Antibody Fv variants against a polymerase nucleotidyl transferase domain-containing protein

The target was a polymerase nucleotidyl transferase domain-containing protein: MAMTEEGLIEEAGRRLTAAAPDADIILFGSRARGEARPDSDLDLLVIEPDFARRGEEYGRLRKELRGLDVAIDLVIYRRREAEEWGDVPGSFLNRVLGEGRVLAGT

The starting Fv, with VH and VL each numbered sequentially, was: VH: QVQLVQSGAEVKKPGSSVKVSCKASGYNSDLYSANWVRQAPGQGLEYLGIIAVDEQIANYNEKFKGRVTITADKSTSTAYMELSSLRSEDTAVYYCARMNLTEILFASAMAVWGQGTMVTVSS VL: DVVMTQSPLSLPVTLGQPASISCRSSQSLLNSGGNSQLYWFQQRPGQSPRRLIYQVSNRDSGVPDRFSGSGSGTDFTLKISRVEAEDVGVYYCMQLGETHYTFGQGTKLEIK

Folding the sequences together gives this model.
């Protein structure tokens, strides 16, 4: 049985929480705004306390999302990076935190 | 708890400059951004700008672009706001503010404020 | 630039009665689902501003539940269900414009 849109969102959040239990996980983009089409990407922001290498951490989290029947746009930040840019007008993080839906957080 | 501690009150003559400091101290005192806001006596709050500290990029309210310079020293966790060509209308309390580091999900807009710095411009 | 207009500018209230403060933006704020970048601050006499409400309706830690925020689009409201003496002060809405934050004029809340 195919997952619903909400079921895909919840499952993605569950997998990311399992892989990064101390992360804040935020749905953003058209799905968070309620403007999504069936073929829209699932846009996910993961903010972790820290990680060593961005490419390796991206790959680690991306691997956990394999098999979901949706195109996924995954963005990761360290907490300090989010704290630098989160208040800056016009930044990506300022916009995403303004429009996003929290799926998991500490 | 993070605290933002600002430099002391200043009395300045028209045409001069003032530089106000804002030091982050206490738990979670690393400074990643700092906003500046002012309040003239009996008036409302007015936004001046922000600095992204690691990148050393400042973003200003257009009204003050050209007269205000916002800088920061990451090694001392201190932000600075300098206002030049002072006029009597610049008499105000100047505040620094930033997001709360422990509440990332609420990571916009000025959760933590300094005590304010009174700048008086008089001839 | 986005202009934030508050009403009333002066709000005398009897202790224990409700209070309501309106904030209107000159441009629609994006997203109606509580994620719009609309904030409320309280400034008690002689103190620095304190954030009360972030992103329309979320209370900051330590803010009493008698404070609530609501609204969408261009119209936003801060409500105090039962005013207490400690609520005296000036209340500001604030929002993010494209290039900088902007504040409303402030609403001075006083006890009658």
């Amino acid at each position: 049985m195919a997952m619903t849109e909400e079921g895909l969102i919840e499952e993605a959040g569950r997998r990311l929480t399992a892989a990064a239990p101390d992360a804040d996980i935020i749905l953003f983009g058209s799905r968070a705004r309620g403007e999504a089409r069936p073929d829209s990407d699932l846009d996910l922001l993961v903010i972790e306390p820290d990680f060593a290498r961005r490419g390796e951490e991206y790959g680690r989290l991306r691997k956990e999302l394999r098999g979901l029947d949706v195109a996924i746009d995954l963005v990761i930040y360290r907490r300090r990076e989010a704290e630098e840019w989160g208040d800056v007008p016009g930044s990506f993080l300022n916009r995403v935190l303004g429009e996003g839906r929290v799926l998991a957080g500490t | 708890q993070v605290q933002l501690v600002q430099s002391g009150a200043e009395v300045k003559k028209p045409g001069s400059s003032v530089k106000v400091s804002c030091k982050a101290s206490g738990y979670n005192s690393d400074l990643y951004s700092a906003n500046w806001v002012r309040q003239a006596p009996g008036q409302g709050l007015e936004y001046l700008g922000i600095i992204a500290v690691d990148e050393q990029i400042a973003n200003y309210n257009e009204k003050f672009k050209g007269r205000v310079t916002i800088t920061a020293d990451k090694s001392t966790s201190t932000a600075y706001m300098e206002l030049s060509s002072l006029r009597s209308e610049d008499t105000a309390v100047y505040y620094c503010a930033r997001m709360n580091l422990t509440e990332i999900l609420f990571a916009s807009a000025m959760a933590v404020w300094g005590q304010g710095t009174m700048v008086t411009v008089s001839s | 630039d986005v202009v934030m207009t508050q009403s009333p500018l002066s709000l005398p209230v009897t202790l224990g009665q409700p209070a309501s403060i309106s904030c209107r933006s000159s441009q629609s704020l994006l997203n109606s689902g509580g994620n719009s970048q609309l904030y409320w601050f309280q400034q008690r006499p002689g103190q620095s501003p304190r954030r009360l409400i972030y992103q329309v309706s979320n209370r900051d830690s330590g803010v009493p539940d008698r404070f609530s925020g609501s609204g969408s689009g261009t119209d936003f409201t801060l409500k105090i269900s039962r005013v207490e003496a400690e609520d005296v002060g000036v209340y500001y809405c604030m929002q993010l414009g494209e290039t900088h934050y902007t504040f409303g004029q402030g609403t001075k809340l006083e006890i009658k």

Every structure and outcome here was predicted by computer, and none was tested experimentally.

1. The first design changed VH Tyr32 to Pro in CDR-H1, where the tyrosine lay against target Arg80, Glu83 and Glu84. Carrying this mutation, the binder improved on the start in predicted binding and became the working design. Proline kept those contacts, while VH Asp30 and Asp54 gained salt bridges to target Arg80, perhaps because the smaller ring left them room.

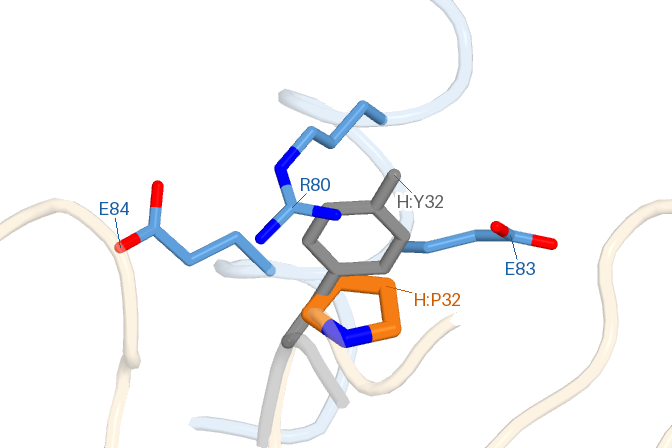
VH Tyr32 (gray) to Pro (orange), beside target Arg80, Glu83 and Glu84 (blue). In every panel, a dashed line is a polar contact in that particular model; the text follows the consensus of the predictions, so the two can differ.

2. Next came VH Ile104 to Ser in CDR-H3 and VL His100 to Thr in CDR-L3. The isoleucine touched target Val102 and Gly105; the histidine grazed target Pro89. Predicted affinity stood above that of the working design, and both mutations were kept. Serine made no lasting contact and threonine still only grazed the proline, but VL Tyr101 gained a hydrogen bond to target Asp87. Neither mutation could be credited alone.

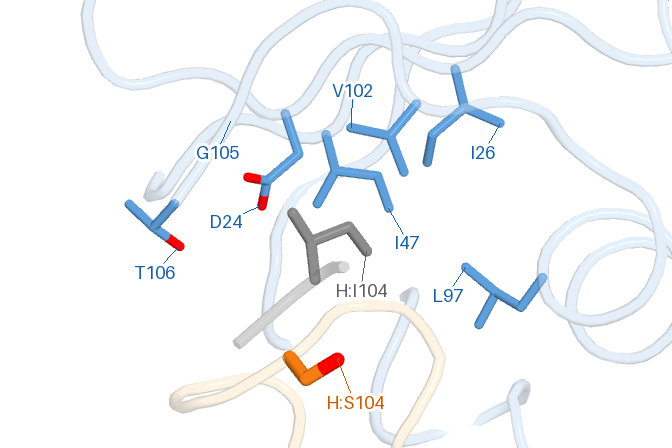
VH Ile104 to Ser, near target Asp24, Val102 and Gly105.

3. VH Pro32 to Glu was paired with VH Ala52 to Lys in CDR-H2. Both old residues touched target Glu84, and the alanine also met target Trp85. The pair likely disfavored complex formation strongly and was dropped. No reliable binding arrangement emerged; possibly these close-fitting positions could not house long, charged side chains.

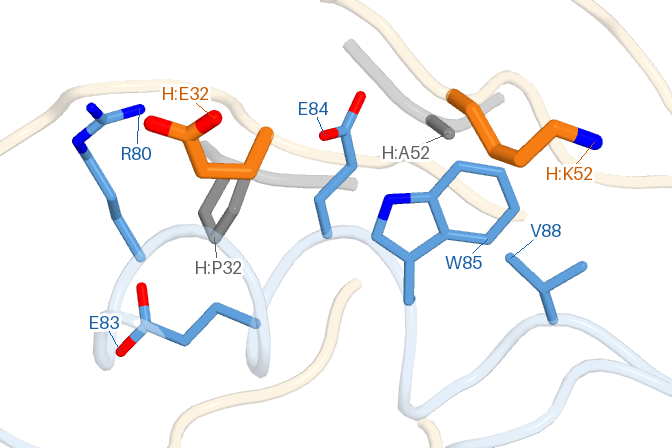
VH Pro32 to Glu and Ala52 to Lys, with target Arg80, Glu84 and Trp85.

4. VH Val53 to Phe altered a CDR-H2 residue whose backbone hydrogen-bonded to target Glu84. With phenylalanine, the binder was impaired in modelled binding, so valine stayed. The backbone bond survived, while VL Tyr101 lost a hydrogen bond to target Asp87. The local contacts did not explain the decline.

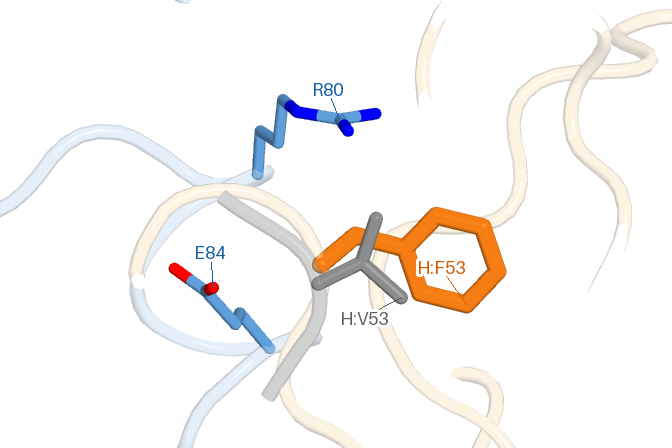
VH Val53 to Phe, beside target Arg80 and Glu84.

5. VL Leu96 to Asn replaced a CDR-L3 side chain resting on target Pro89 and Asn94. Computed affinity stood about level with the working design's, and leucine was retained. The asparagine hydrogen-bonded to target Asn94, which may have offset the lost packing.

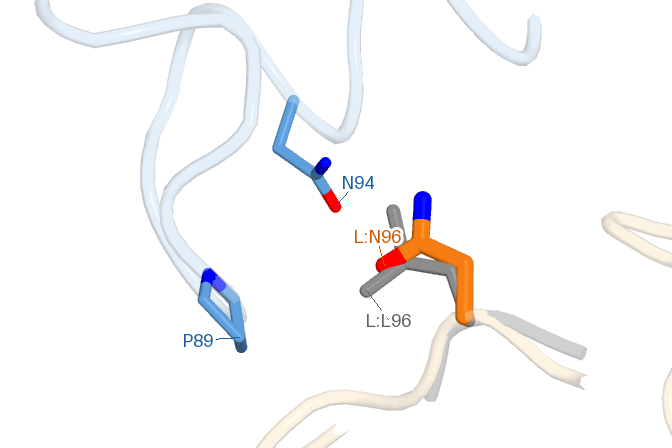
VL Leu96 to Asn, with target Pro89 and Asn94.

6. VH Asp54 to Gly accompanied VL Leu96 to Val. The CDR-H2 aspartate formed a salt bridge with target Arg80 and a backbone hydrogen bond to target Glu84; the leucine sat as before. The combination likely disfavored complex formation and was set aside. Glycine held no stable contact and valine reached only target Pro89, so either loss could have contributed.

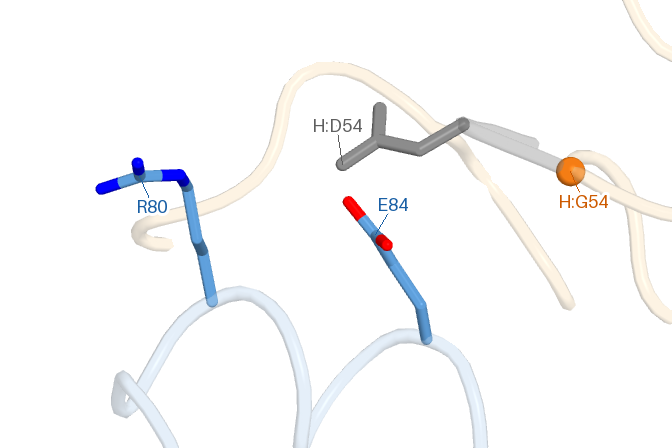
VH Asp54 to Gly, near target Arg80 and Glu84.

7. This design combined VH Ser33 to Asn in CDR-H1 with VH Thr102 to Tyr in CDR-H3. The serine touched target Glu84 and hydrogen-bonded to the backbone of target Glu83, a residue the threonine brushed. Carrying both, the binder was predicted to bind less well, and neither was kept. Asparagine bonded to target Asp87 and the Glu84 backbone, but tyrosine found no steady partner. VH Pro32 lost its packing, which perhaps outweighed the new bonds.

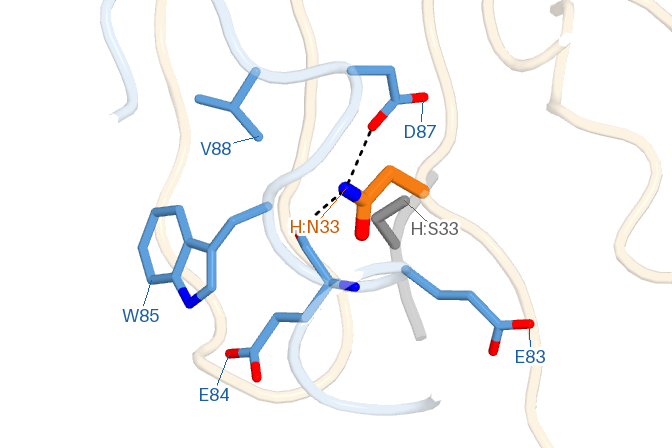
VH Ser33 to Asn, among target Glu83, Glu84 and Asp87.

8. VH Arg98 to Asn replaced a CDR-H3 residue salt-bridged to target Glu83. Expected affinity rose above the working design's, and the mutation was carried forward. Asparagine made no persistent contact, but VH Glu103 gained a backbone hydrogen bond to target Arg79, and VH Leu105 settled against target Ile47 and Arg79. The loop may have fitted better without the arginine.

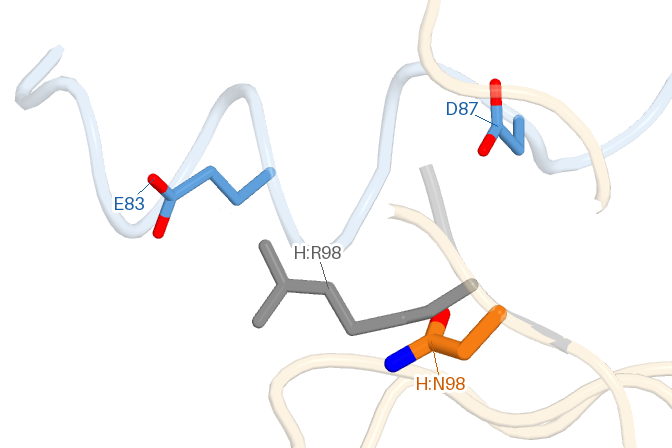
VH Arg98 to Asn, with target Glu83 and Asp87.

9. VH Asp54 to Ser and VH Ile57 to Thr changed CDR-H2, where the aspartate engaged target Arg80 and Glu84 and the isoleucine leaned on target Trp85. Together they likely made complex formation far less favorable, and were discarded. The binder shifted: serine hydrogen-bonded to the tryptophan, threonine disengaged, and VH Asp30 lost its salt bridge to target Arg80. Releasing that arginine plausibly contributed.

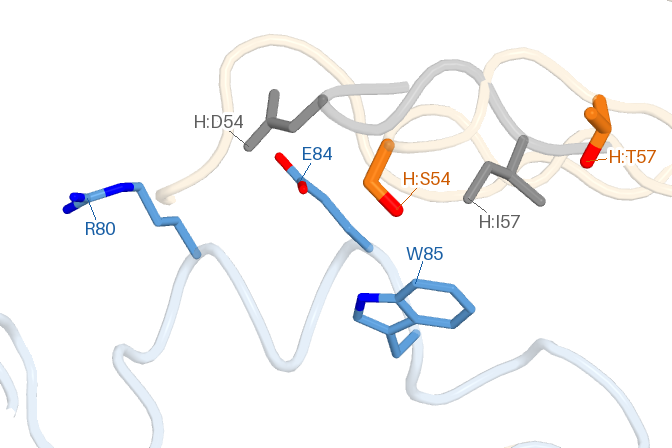
VH Asp54 to Ser and Ile57 to Thr, near target Arg80, Glu84 and Trp85.

10. VH Phe106 to Lys put a charge where a CDR-H3 ring lay against target Leu97 and Val102. With lysine, the binder was greatly impaired in predicted binding, so phenylalanine remained. Lysine only skimmed target Gly100 and Val102, suggesting that this hydrophobic patch needed a nonpolar partner.

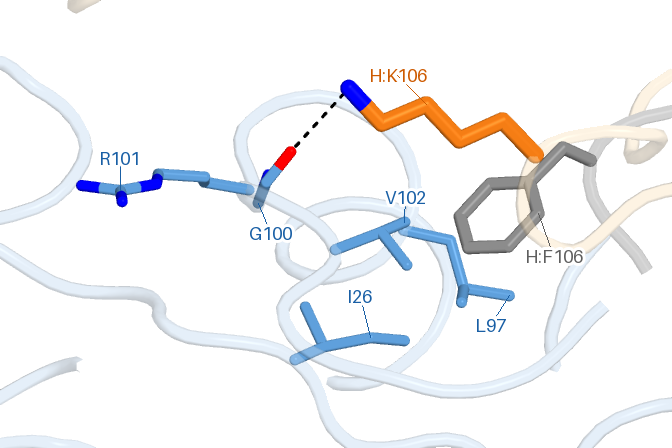
VH Phe106 to Lys, beside target Leu97, Gly100 and Val102.

11. VH Asp54 to Ser then came alone, again replacing the partner of target Arg80 and Glu84. Modelled affinity stood far below the working design's, and aspartate stayed. Serine scarcely reached target Glu84 and Trp85, while VH Asp30 and Pro32 both lost hold of target Arg80. The aspartate's charge apparently anchored that cluster, despite the acidic Glu84 nearby.

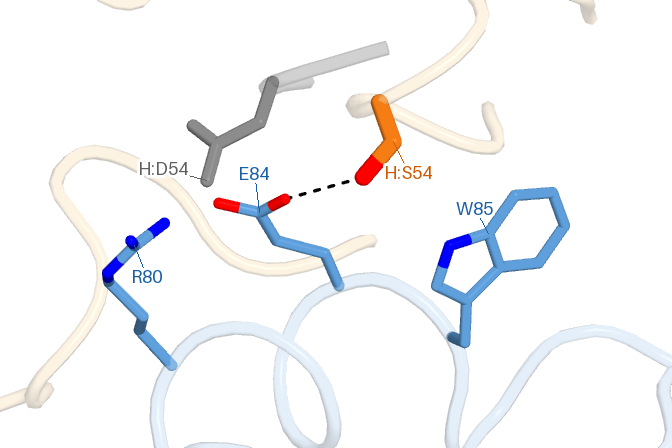
VH Asp54 to Ser, with target Arg80, Glu84 and Trp85.

12. VL Leu96 to Phe enlarged a side chain now touching target Asp87, Pro89 and Asn94. The mutation likely disfavored complex formation sharply and was rejected. The ring kept the other contacts but missed the proline, and VH Ala109 lost its backbone hydrogen bond to target Asp87. Since asparagine had been tolerated here, bulk seemed the likely problem.

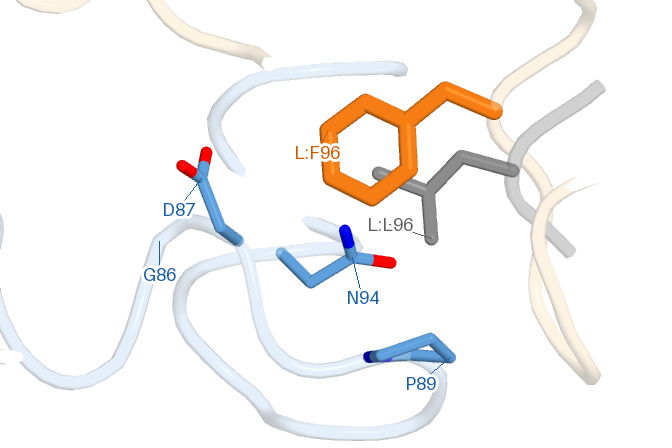
VL Leu96 to Phe, among target Asp87, Pro89 and Asn94.

13. VH Asp54 to Gln was combined with VL Gly33 to Tyr in CDR-L1. The aspartate bridged to target Arg80, and the glycine lightly touched target Glu99. Carrying both, the binder was expected to bind far more weakly, leaving the working design unchanged. The complex could not be modelled reliably. Lost charge, added bulk or both could have been responsible.

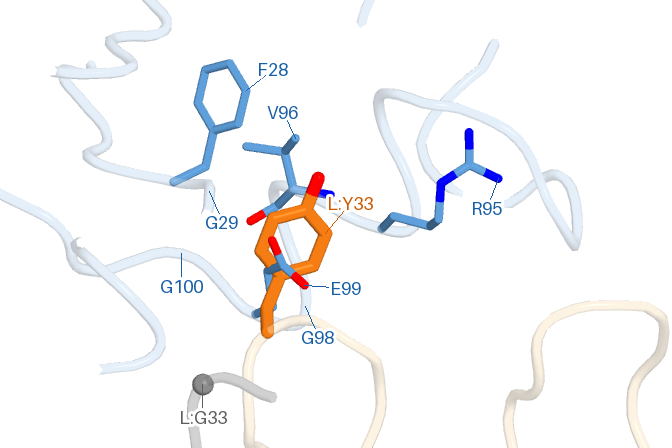
VL Gly33 to Tyr, laid onto the working design's pose near target Gly98, Glu99 and Gly100.

14. VH Ser104 to Asp and VH Leu105 to Lys added charges to CDR-H3. The serine grazed target Arg79, while the leucine nestled among target Ile47, Arg79, Ala82, Glu83 and Leu97. Predicted affinity fell far below the working design's, and both were dropped. No dependable structure emerged, though burying lysine in a partly hydrophobic site was one plausible cost.

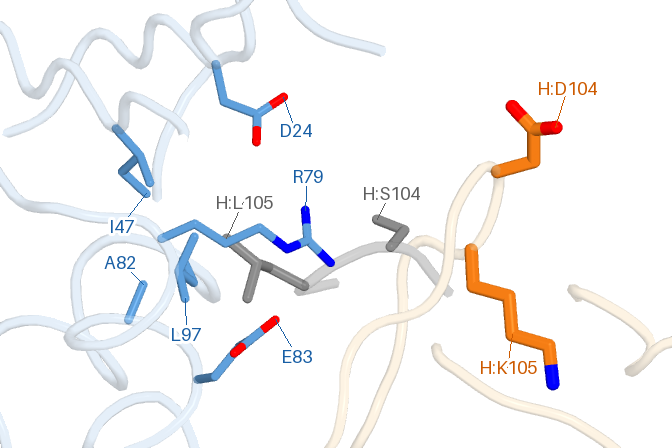
VH Ser104 to Asp and Leu105 to Lys, laid onto the working design's pose near target Ile47, Arg79 and Leu97.

15. VH Ser108 to Arg lengthened a CDR-H3 side chain that hydrogen-bonded to target Asp87. The mutation likely favored complex formation and was kept. Arginine formed a salt bridge with that aspartate, hydrogen-bonded to the backbone of target Gly86 and lay against target Leu97. Its charge and reach probably suited an acidic loop beside a hydrophobic patch.

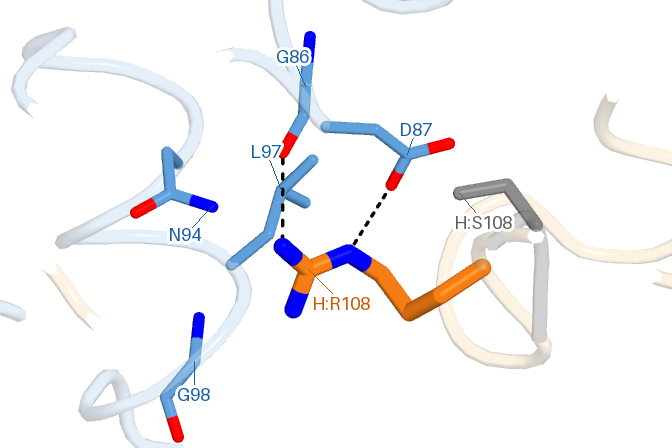
VH Ser108 to Arg, with target Gly86, Asp87 and Leu97.

Design 15 was the best overall, far ahead of the start in predicted binding. It carried VH Tyr32 to Pro, Arg98 to Asn, Ile104 to Ser and Ser108 to Arg, plus VL His100 to Thr: VH: QVQLVQSGAEVKKPGSSVKVSCKASGYNSDLPSANWVRQAPGQGLEYLGIIAVDEQIANYNEKFKGRVTITADKSTSTAYMELSSLRSEDTAVYYCANMNLTESLFARAMAVWGQGTMVTVSS VL: DVVMTQSPLSLPVTLGQPASISCRSSQSLLNSGGNSQLYWFQQRPGQSPRRLIYQVSNRDSGVPDRFSGSGSGTDFTLKISRVEAEDVGVYYCMQLGETTYTFGQGTKLEIK

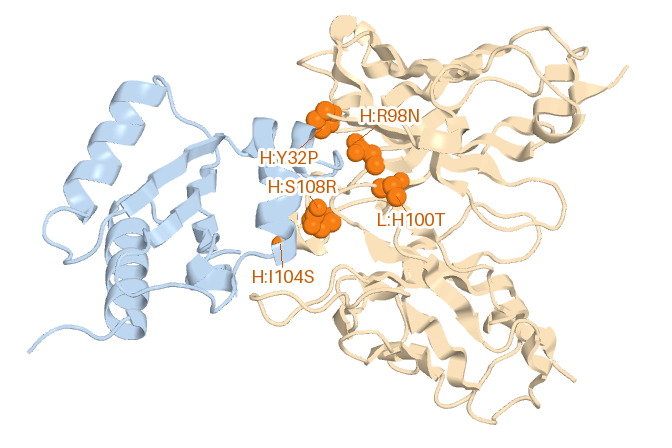
The final complex, with the target pale blue, the binder pale orange and side chains differing from the start as orange spheres.

The predictions favored well-placed charges: aspartates at VH 30 and 54 facing target Arg80, and arginine at VH 108 facing target Asp87, which VL Tyr101 also held. They favored compact residues at VH 32, 33 and 52 against the target helix around Glu84, and hydrophobic ones at VH 105 and 106 over target Ile47, Leu97 and Val102, although VH 33, 52 and 105 were varied only in pairs. Asparagine suited VH 98, and leucine or asparagine suited VL 96. The predictions argued against removing the acid at VH 54, putting charge on the hydrophobic CDR-H3 pair, or placing phenylalanine at VH 53 or VL 96.